# A minibinder for a Lactobacillus HicB-family antitoxin

The binder covers the face and edge of a β-sheet, along with an adjoining helix, on a HicB-family antitoxin from Lactobacillus. The surface mixes hydrophobic side chains with many acidic ones. The 80-residue binder lays a short strand along the sheet's edge and its third helix across the face. All structures and binding effects here are computed, not measured, and may be mistaken.

Target: MGVLSYKGYYGTIETEDDFLIGHVLGLKNTIISYEGATVKELKRDFKNGIDDYLDSCQIDHTVPEK

Starting binder: SSSSDDDNSGNKIIYVNKEKLNLIKEVLKEKGVEVKSNKDLKKKVPEAADILKKSDDDDDEDVRRAKALIKNLKKVIESS

Co-folded model of the target and the binder:
């Protein structure tokens, strides 16, 4: 299986029933989870999850985990 | 010491994007589980996983998506 990458984050690609799922790797205090019915949807959901996380960090004035 | 303030399960912050959070909120509300936020979702994941696992609503794509997402969250929380 390949690994997703976006803005320096990497995420898994796994299967669950009829869907693709995954989570961002290397984070100690954060879980970023995503899913999609297709690889295109999964990639979009992965990117959206990271963007939401980064936006939350910016609002809170915290440094994103890497 | 015995303290009820120990928060092992509260150490990690869950992020699902806004669209997925709304999906989960709607699906679980119909099943009798109210989720208000990502933080509240983390507390509800075990209950939600059990309820969705027992559900016969797999005709509904939203239910199937919520089920898959909740299974994934439960797995990641337990393995981290």
């Amino acid at each position: 299986m390949g690994v997703l990458s976006y803005k320096g984050y990497y995420g898994t690609i796994e299967t669950e029933d009829d869907f693709l799922i995954g989570h961002v790797l290397g984070l100690k205090n954060t879980i970023i989870s995503y899913e999609g019915a297709t690889v295109k949807e999964l990639k979009r959901d992965f990117k959206n999850g990271i963007d939401d996380y980064l936006d939350s960090c910016q609002i809170d004035h915290t440094v994103p985990e890497k | 010491s015995s303290s009820s303030d120990d928060d092992n399960s509260g150490n990690k912050i869950i992020y699902v994007n806004k669209e997925k959070l709304n999906l989960i909120k709607e699906v679980l509300k119909e099943k009798g589980v109210e989720v208000k936020s990502n933080k509240d979702l983390k507390k509800k994941v075990p209950e939600a996983a059990d309820i969705l696992k027992k559900s016969d609503d797999d005709d509904d794509e939203d239910v199937r998506r919520a089920k898959a997402l909740i299974k994934n969250l439960k797995k990641v929380i337990e393995s981290s």

Swaps are always in the binder. Each step is made on, and compared with, the best design so far, called the reference.

Step 1. D7→S is predicted to leave binding about the same. Neither side chain holds a steady contact with the target from this loop, so the lost charge probably goes unnoticed. The starting design remains the reference.

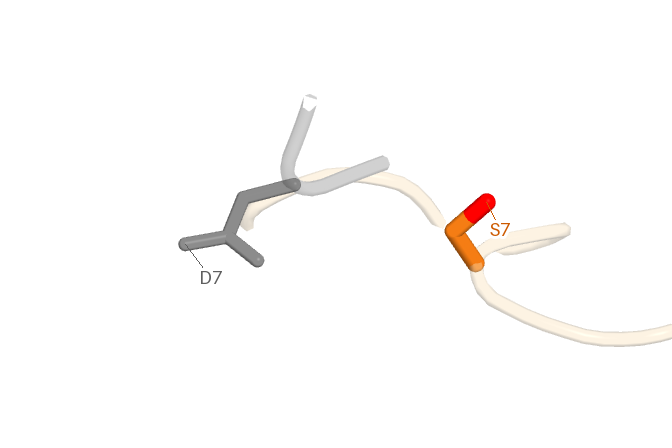
D7→S, with the old binder overlaid on the new pose and no target residue near enough to draw; close-ups show old side chains gray, new ones orange and target residues blue. Each close-up shows one of several predicted models, with close polar atoms joined by dashes; a bond that most other predictions lack is treated as absent in the text.

Step 2. With K12→L, predicted binding hardly moves, and the swap is dropped. The lysine lies against target N29 and I31; leucine keeps those neighbors and adds T30. An aliphatic chain seems to serve this loop position with or without a positive tip.

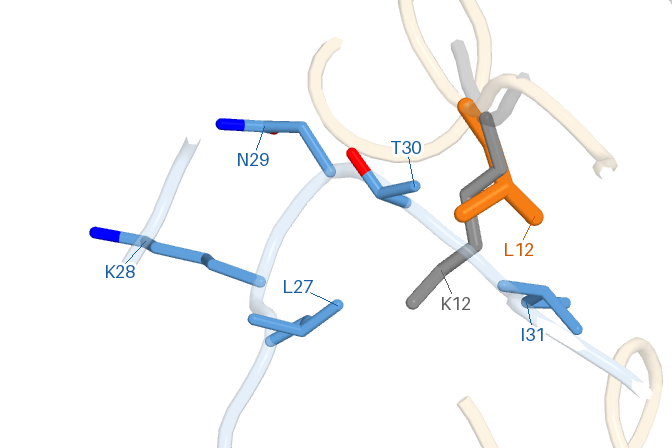
K12→L beside target K28, N29, T30 and I31.

Step 3. A68→S, L69→I and K75→A, all in the third helix, are together predicted to make little difference. Serine still touches target F19, while isoleucine keeps E35 but leaves S33 and Y34. Alanine gives up the salt bridges to target E14 and E16, which may be dispensable or offset by new hydrogen bonds elsewhere. None is kept.

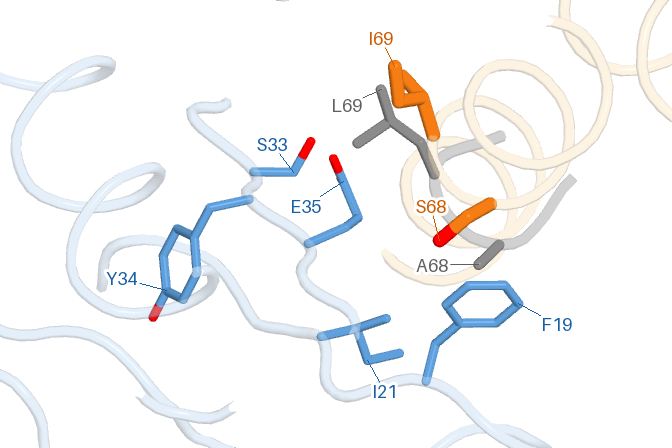
A68→S and L69→I near target F19, S33, Y34 and E35.

Step 4. The combination I13→K, Y15→N and K75→R is predicted to boost binding and becomes the reference. Strand position 13 pairs with target N29 and I31 through its backbone, as before. Asparagine stays beside target Y53 and hydrogen-bonds to S56, though the tyrosine's T30 contact and backbone bond to S33 go. Arginine retains the bridges to target E14 and E16. These contacts do not clearly explain the gain, and no swap can be credited alone.

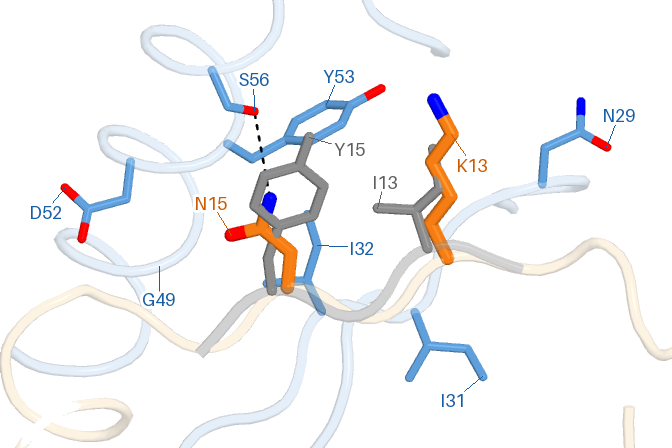
Y15→N and I13→K with target N29, I31, Y53 and S56.

Step 5. R64→M has no appreciable predicted effect and is set aside. Arginine rests on target F19 in the third helix, whereas methionine only grazes it, suggesting that this contact contributes little.

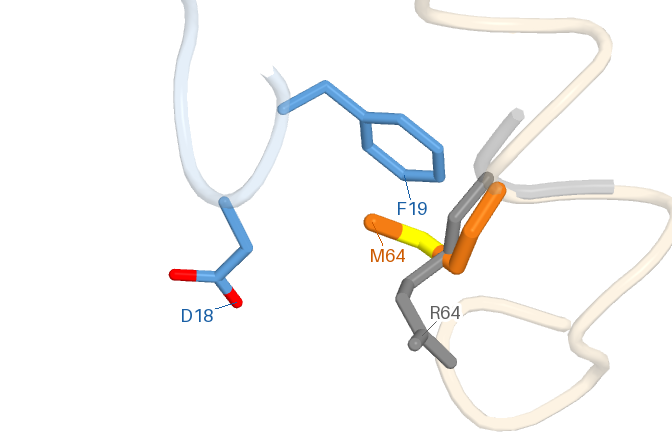
R64→M next to target D18 and F19.

Step 6. On its own, N72→Y is predicted to boost binding. The asparagine touches target I21 and hydrogen-bonds to the G22 backbone. Tyrosine lies over target E14, I21 and G22 and hydrogen-bonds to E14 and H23. A broad ring with a polar tip plausibly suits this patch, where glycine leaves room on the sheet. Binder N15 loses its bond to target S56 but gains contact with I32. This design is now the reference.

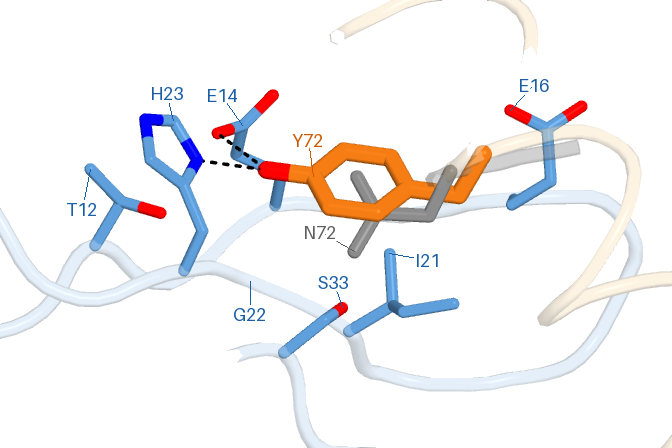
N72→Y among target E14, I21, G22 and H23.

Step 7. Predicted binding is essentially unchanged by V76→L. The longer side chain, late in the third helix, keeps target I31 and also reaches H23, apparently without net benefit. Valine stays.

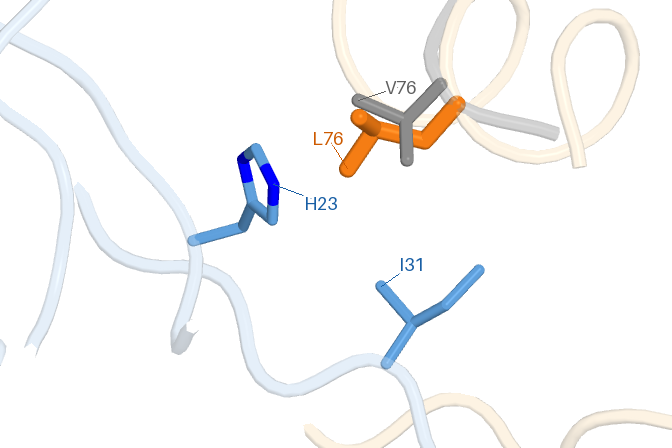
V76→L facing target H23 and I31.

Step 8. K20→M, A68→P and K71→L are predicted to diminish binding sharply and are discarded. K20, in the first helix, forms salt bridges to target E35 and D45, and K71 to E16 and D17. Methionine merely touches E35, and leucine makes no steady contact. Proline loses alanine's contact with target E16 and may also strain the helix, so both charge and shape are suspects.

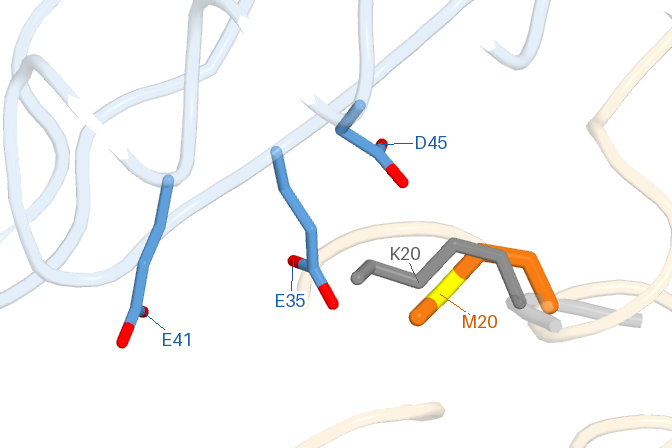
K20→M with target E35, E41 and D45.

Step 9. I14→G alone is predicted to diminish binding greatly, so isoleucine stays. Its side chain sits against target I31. Glycine offers only a backbone bond to target N29, and neighboring binder K13 loses its backbone bond to I31. Removing the β-branched side chain probably both strips a hydrophobic contact and loosens the strand.

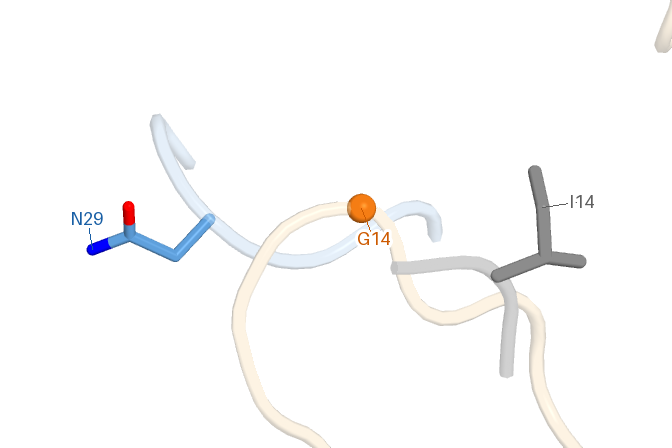
I14→G near target N29, with the old binder overlaid on the new pose.

Step 10. Together, I14→V, K20→T and Y72→H are predicted to diminish binding, and the reference holds. Valine scarcely reaches target I31. Threonine hydrogen-bonds to target D45 but cannot replace the lysine's salt bridges. Histidine keeps target I21, G22 and H23 while losing E14. Each shorter side chain gives something up, and the blame cannot be divided.

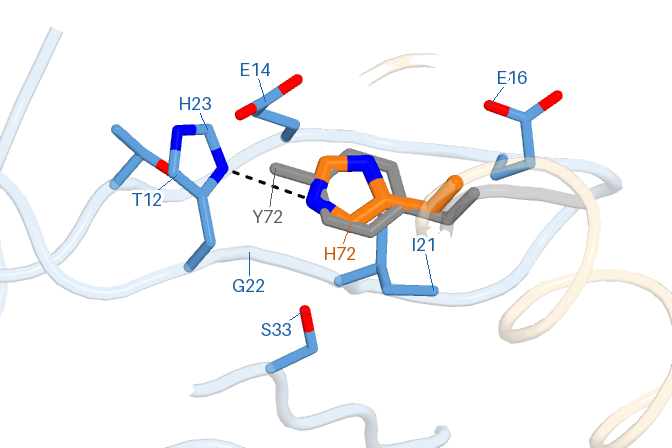
Y72→H with target E14, I21, G22 and H23.

Step 11. K13→M, R65→V and L69→W are also predicted to diminish binding and are not adopted. Methionine preserves the strand's backbone pairing. Valine still touches target F19 and E35 from the third helix, but arginine's salt bridges to E35 and E41 disappear. Tryptophan trades leucine's contact with target I21 for E35 and a hydrogen bond to S33. Lost charge pairing is a plausible cause, though untested alone.

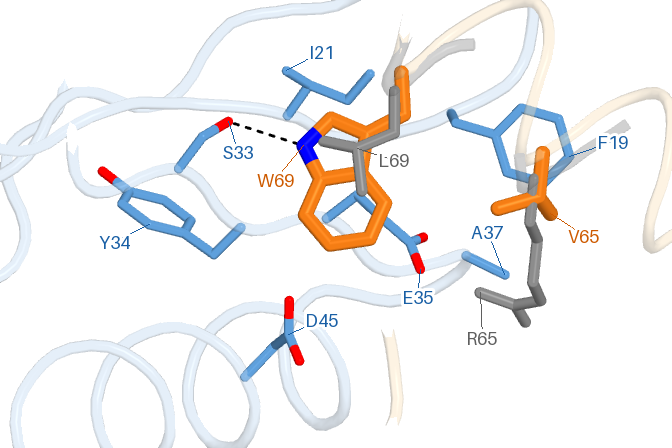
R65→V and L69→W near target F19, I21, S33 and E35.

Step 12. The set K13→Y, K20→N and A68→K is predicted to diminish binding steeply and is dropped. Position 13 again keeps its backbone bonds. Asparagine, like threonine earlier, hydrogen-bonds to target D45 without the bridges to D45 and E35. The new lysine reaches target D17 and F19 and pairs with D18, which evidently does not offset the combined cost.

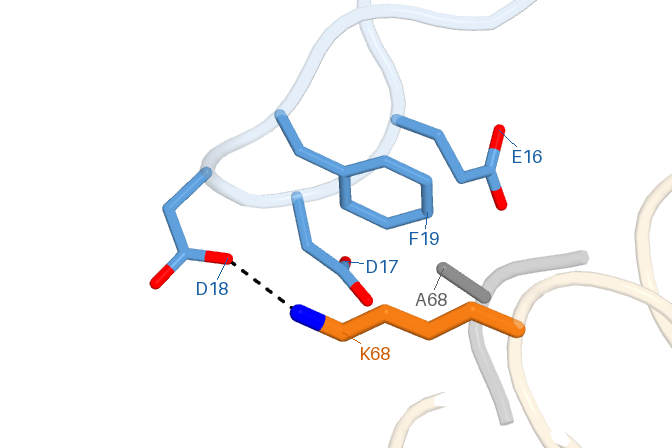
A68→K beside target E16, D17, D18 and F19.

Step 13. R65→V, A68→L and L73→Q are predicted to diminish binding by a wide margin, leaving the reference in place. Valine again forfeits the bridges to target E35 and E41. Leucine 68 spreads across target E16, F19, I21 and E35, while binder L69 loses I21, perhaps through crowding. Glutamine turns a faint helix contact with target I31 and S33 into a hydrogen bond to S33.

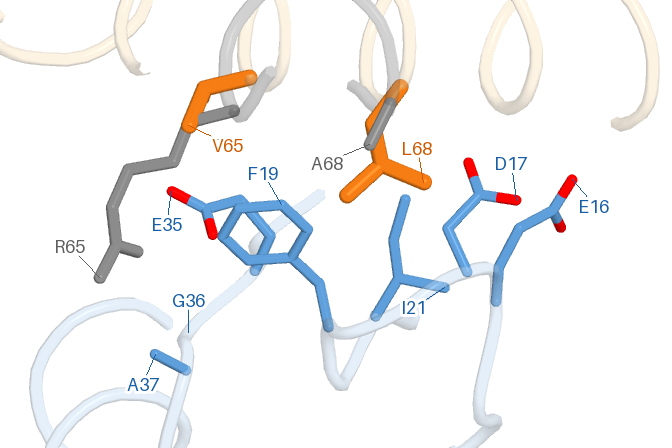
A68→L and R65→V with target E16, F19, I21 and E35.

Step 14. As a group, N11→T, K12→D and R64→F are predicted to diminish binding severely and are rejected. Loop position 11 only brushes target N29 either way, and phenylalanine keeps target F19 while adding D18. The clearest loss is at 12, where lysine runs along target K28 through I31 but aspartate just skims N29. Since leucine was tolerated earlier, a short, acidic side chain may be the problem.

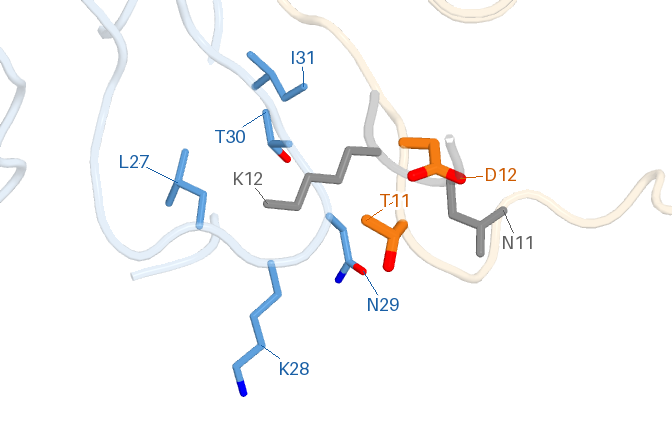
K12→D and N11→T beside target K28, N29, T30 and I31.

Step 15. I14→F, R65→M and V76→K are likewise predicted to diminish binding heavily, and none is retained. Phenylalanine still meets target I31, though the contacts say little about its fit. Methionine stays against target F19 and E35 without arginine's salt bridges. Lysine abandons target I31 for H23 and a bridge to E14, so charge pairing moves and a hydrophobic contact goes.

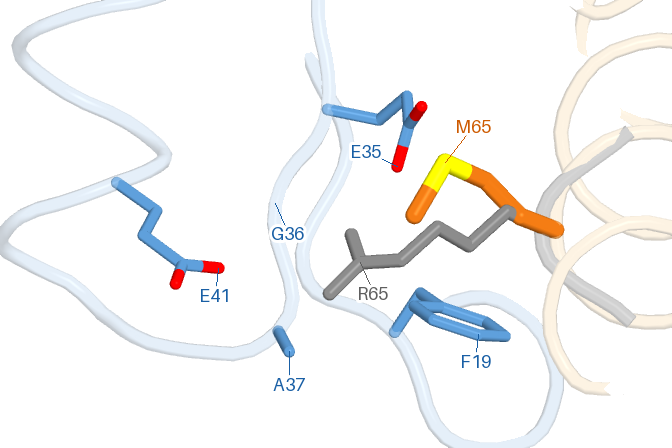
R65→M with target F19, E35 and E41.

Step 16. K18→A, A68→L and I77→A are predicted to diminish binding, so the reference stands. Position 18, in the first helix, keeps its backbone bond to target D52, and position 77 remains marginal to target I31. Leucine 68 covers target E16, F19 and I21, but binder L69 again loses I21 and binder K71 no longer rests on E16. The added bulk may displace its neighbors, though the alanines could also contribute.

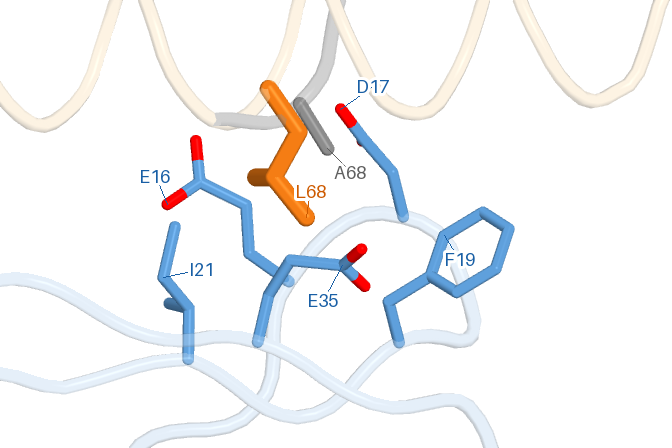
A68→L near target E16, F19 and I21.

The best design comes from step 6 and carries I13→K, Y15→N, K75→R and N72→Y. It is predicted to bind far better than the start, with a confidently modelled interface.

Final binder: SSSSDDDNSGNKKINVNKEKLNLIKEVLKEKGVEVKSNKDLKKKVPEAADILKKSDDDDDEDVRRAKALIKYLKRVIESS

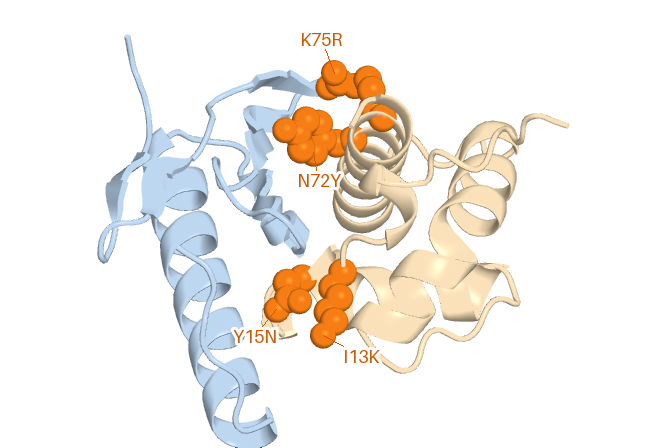
The final complex, with the target pale blue, the binder pale orange and side chains that differ from the start as orange spheres.

The predictions favor a binder strand whose backbone, at positions 13 and 15, pairs with target N29, I31 and S33, with isoleucine at 14 against target I31. They also favor tyrosine at binder 72, covering target I21 and G22 and bonding to E14 and H23. Positions 14 and 72 have the firmest evidence, since each was changed alone.

The combined swaps suggest keeping long, basic side chains at binder 20 and 65, facing target E35, E41 and D45, and perhaps at 71, facing E16 and D17. Binder 12 accepts lysine or leucine, and 68 seems best kept small. Avoid glycine at 14 and, more tentatively, aspartate at 12, proline or bulk at 68, and neutral replacements for K20 and R65.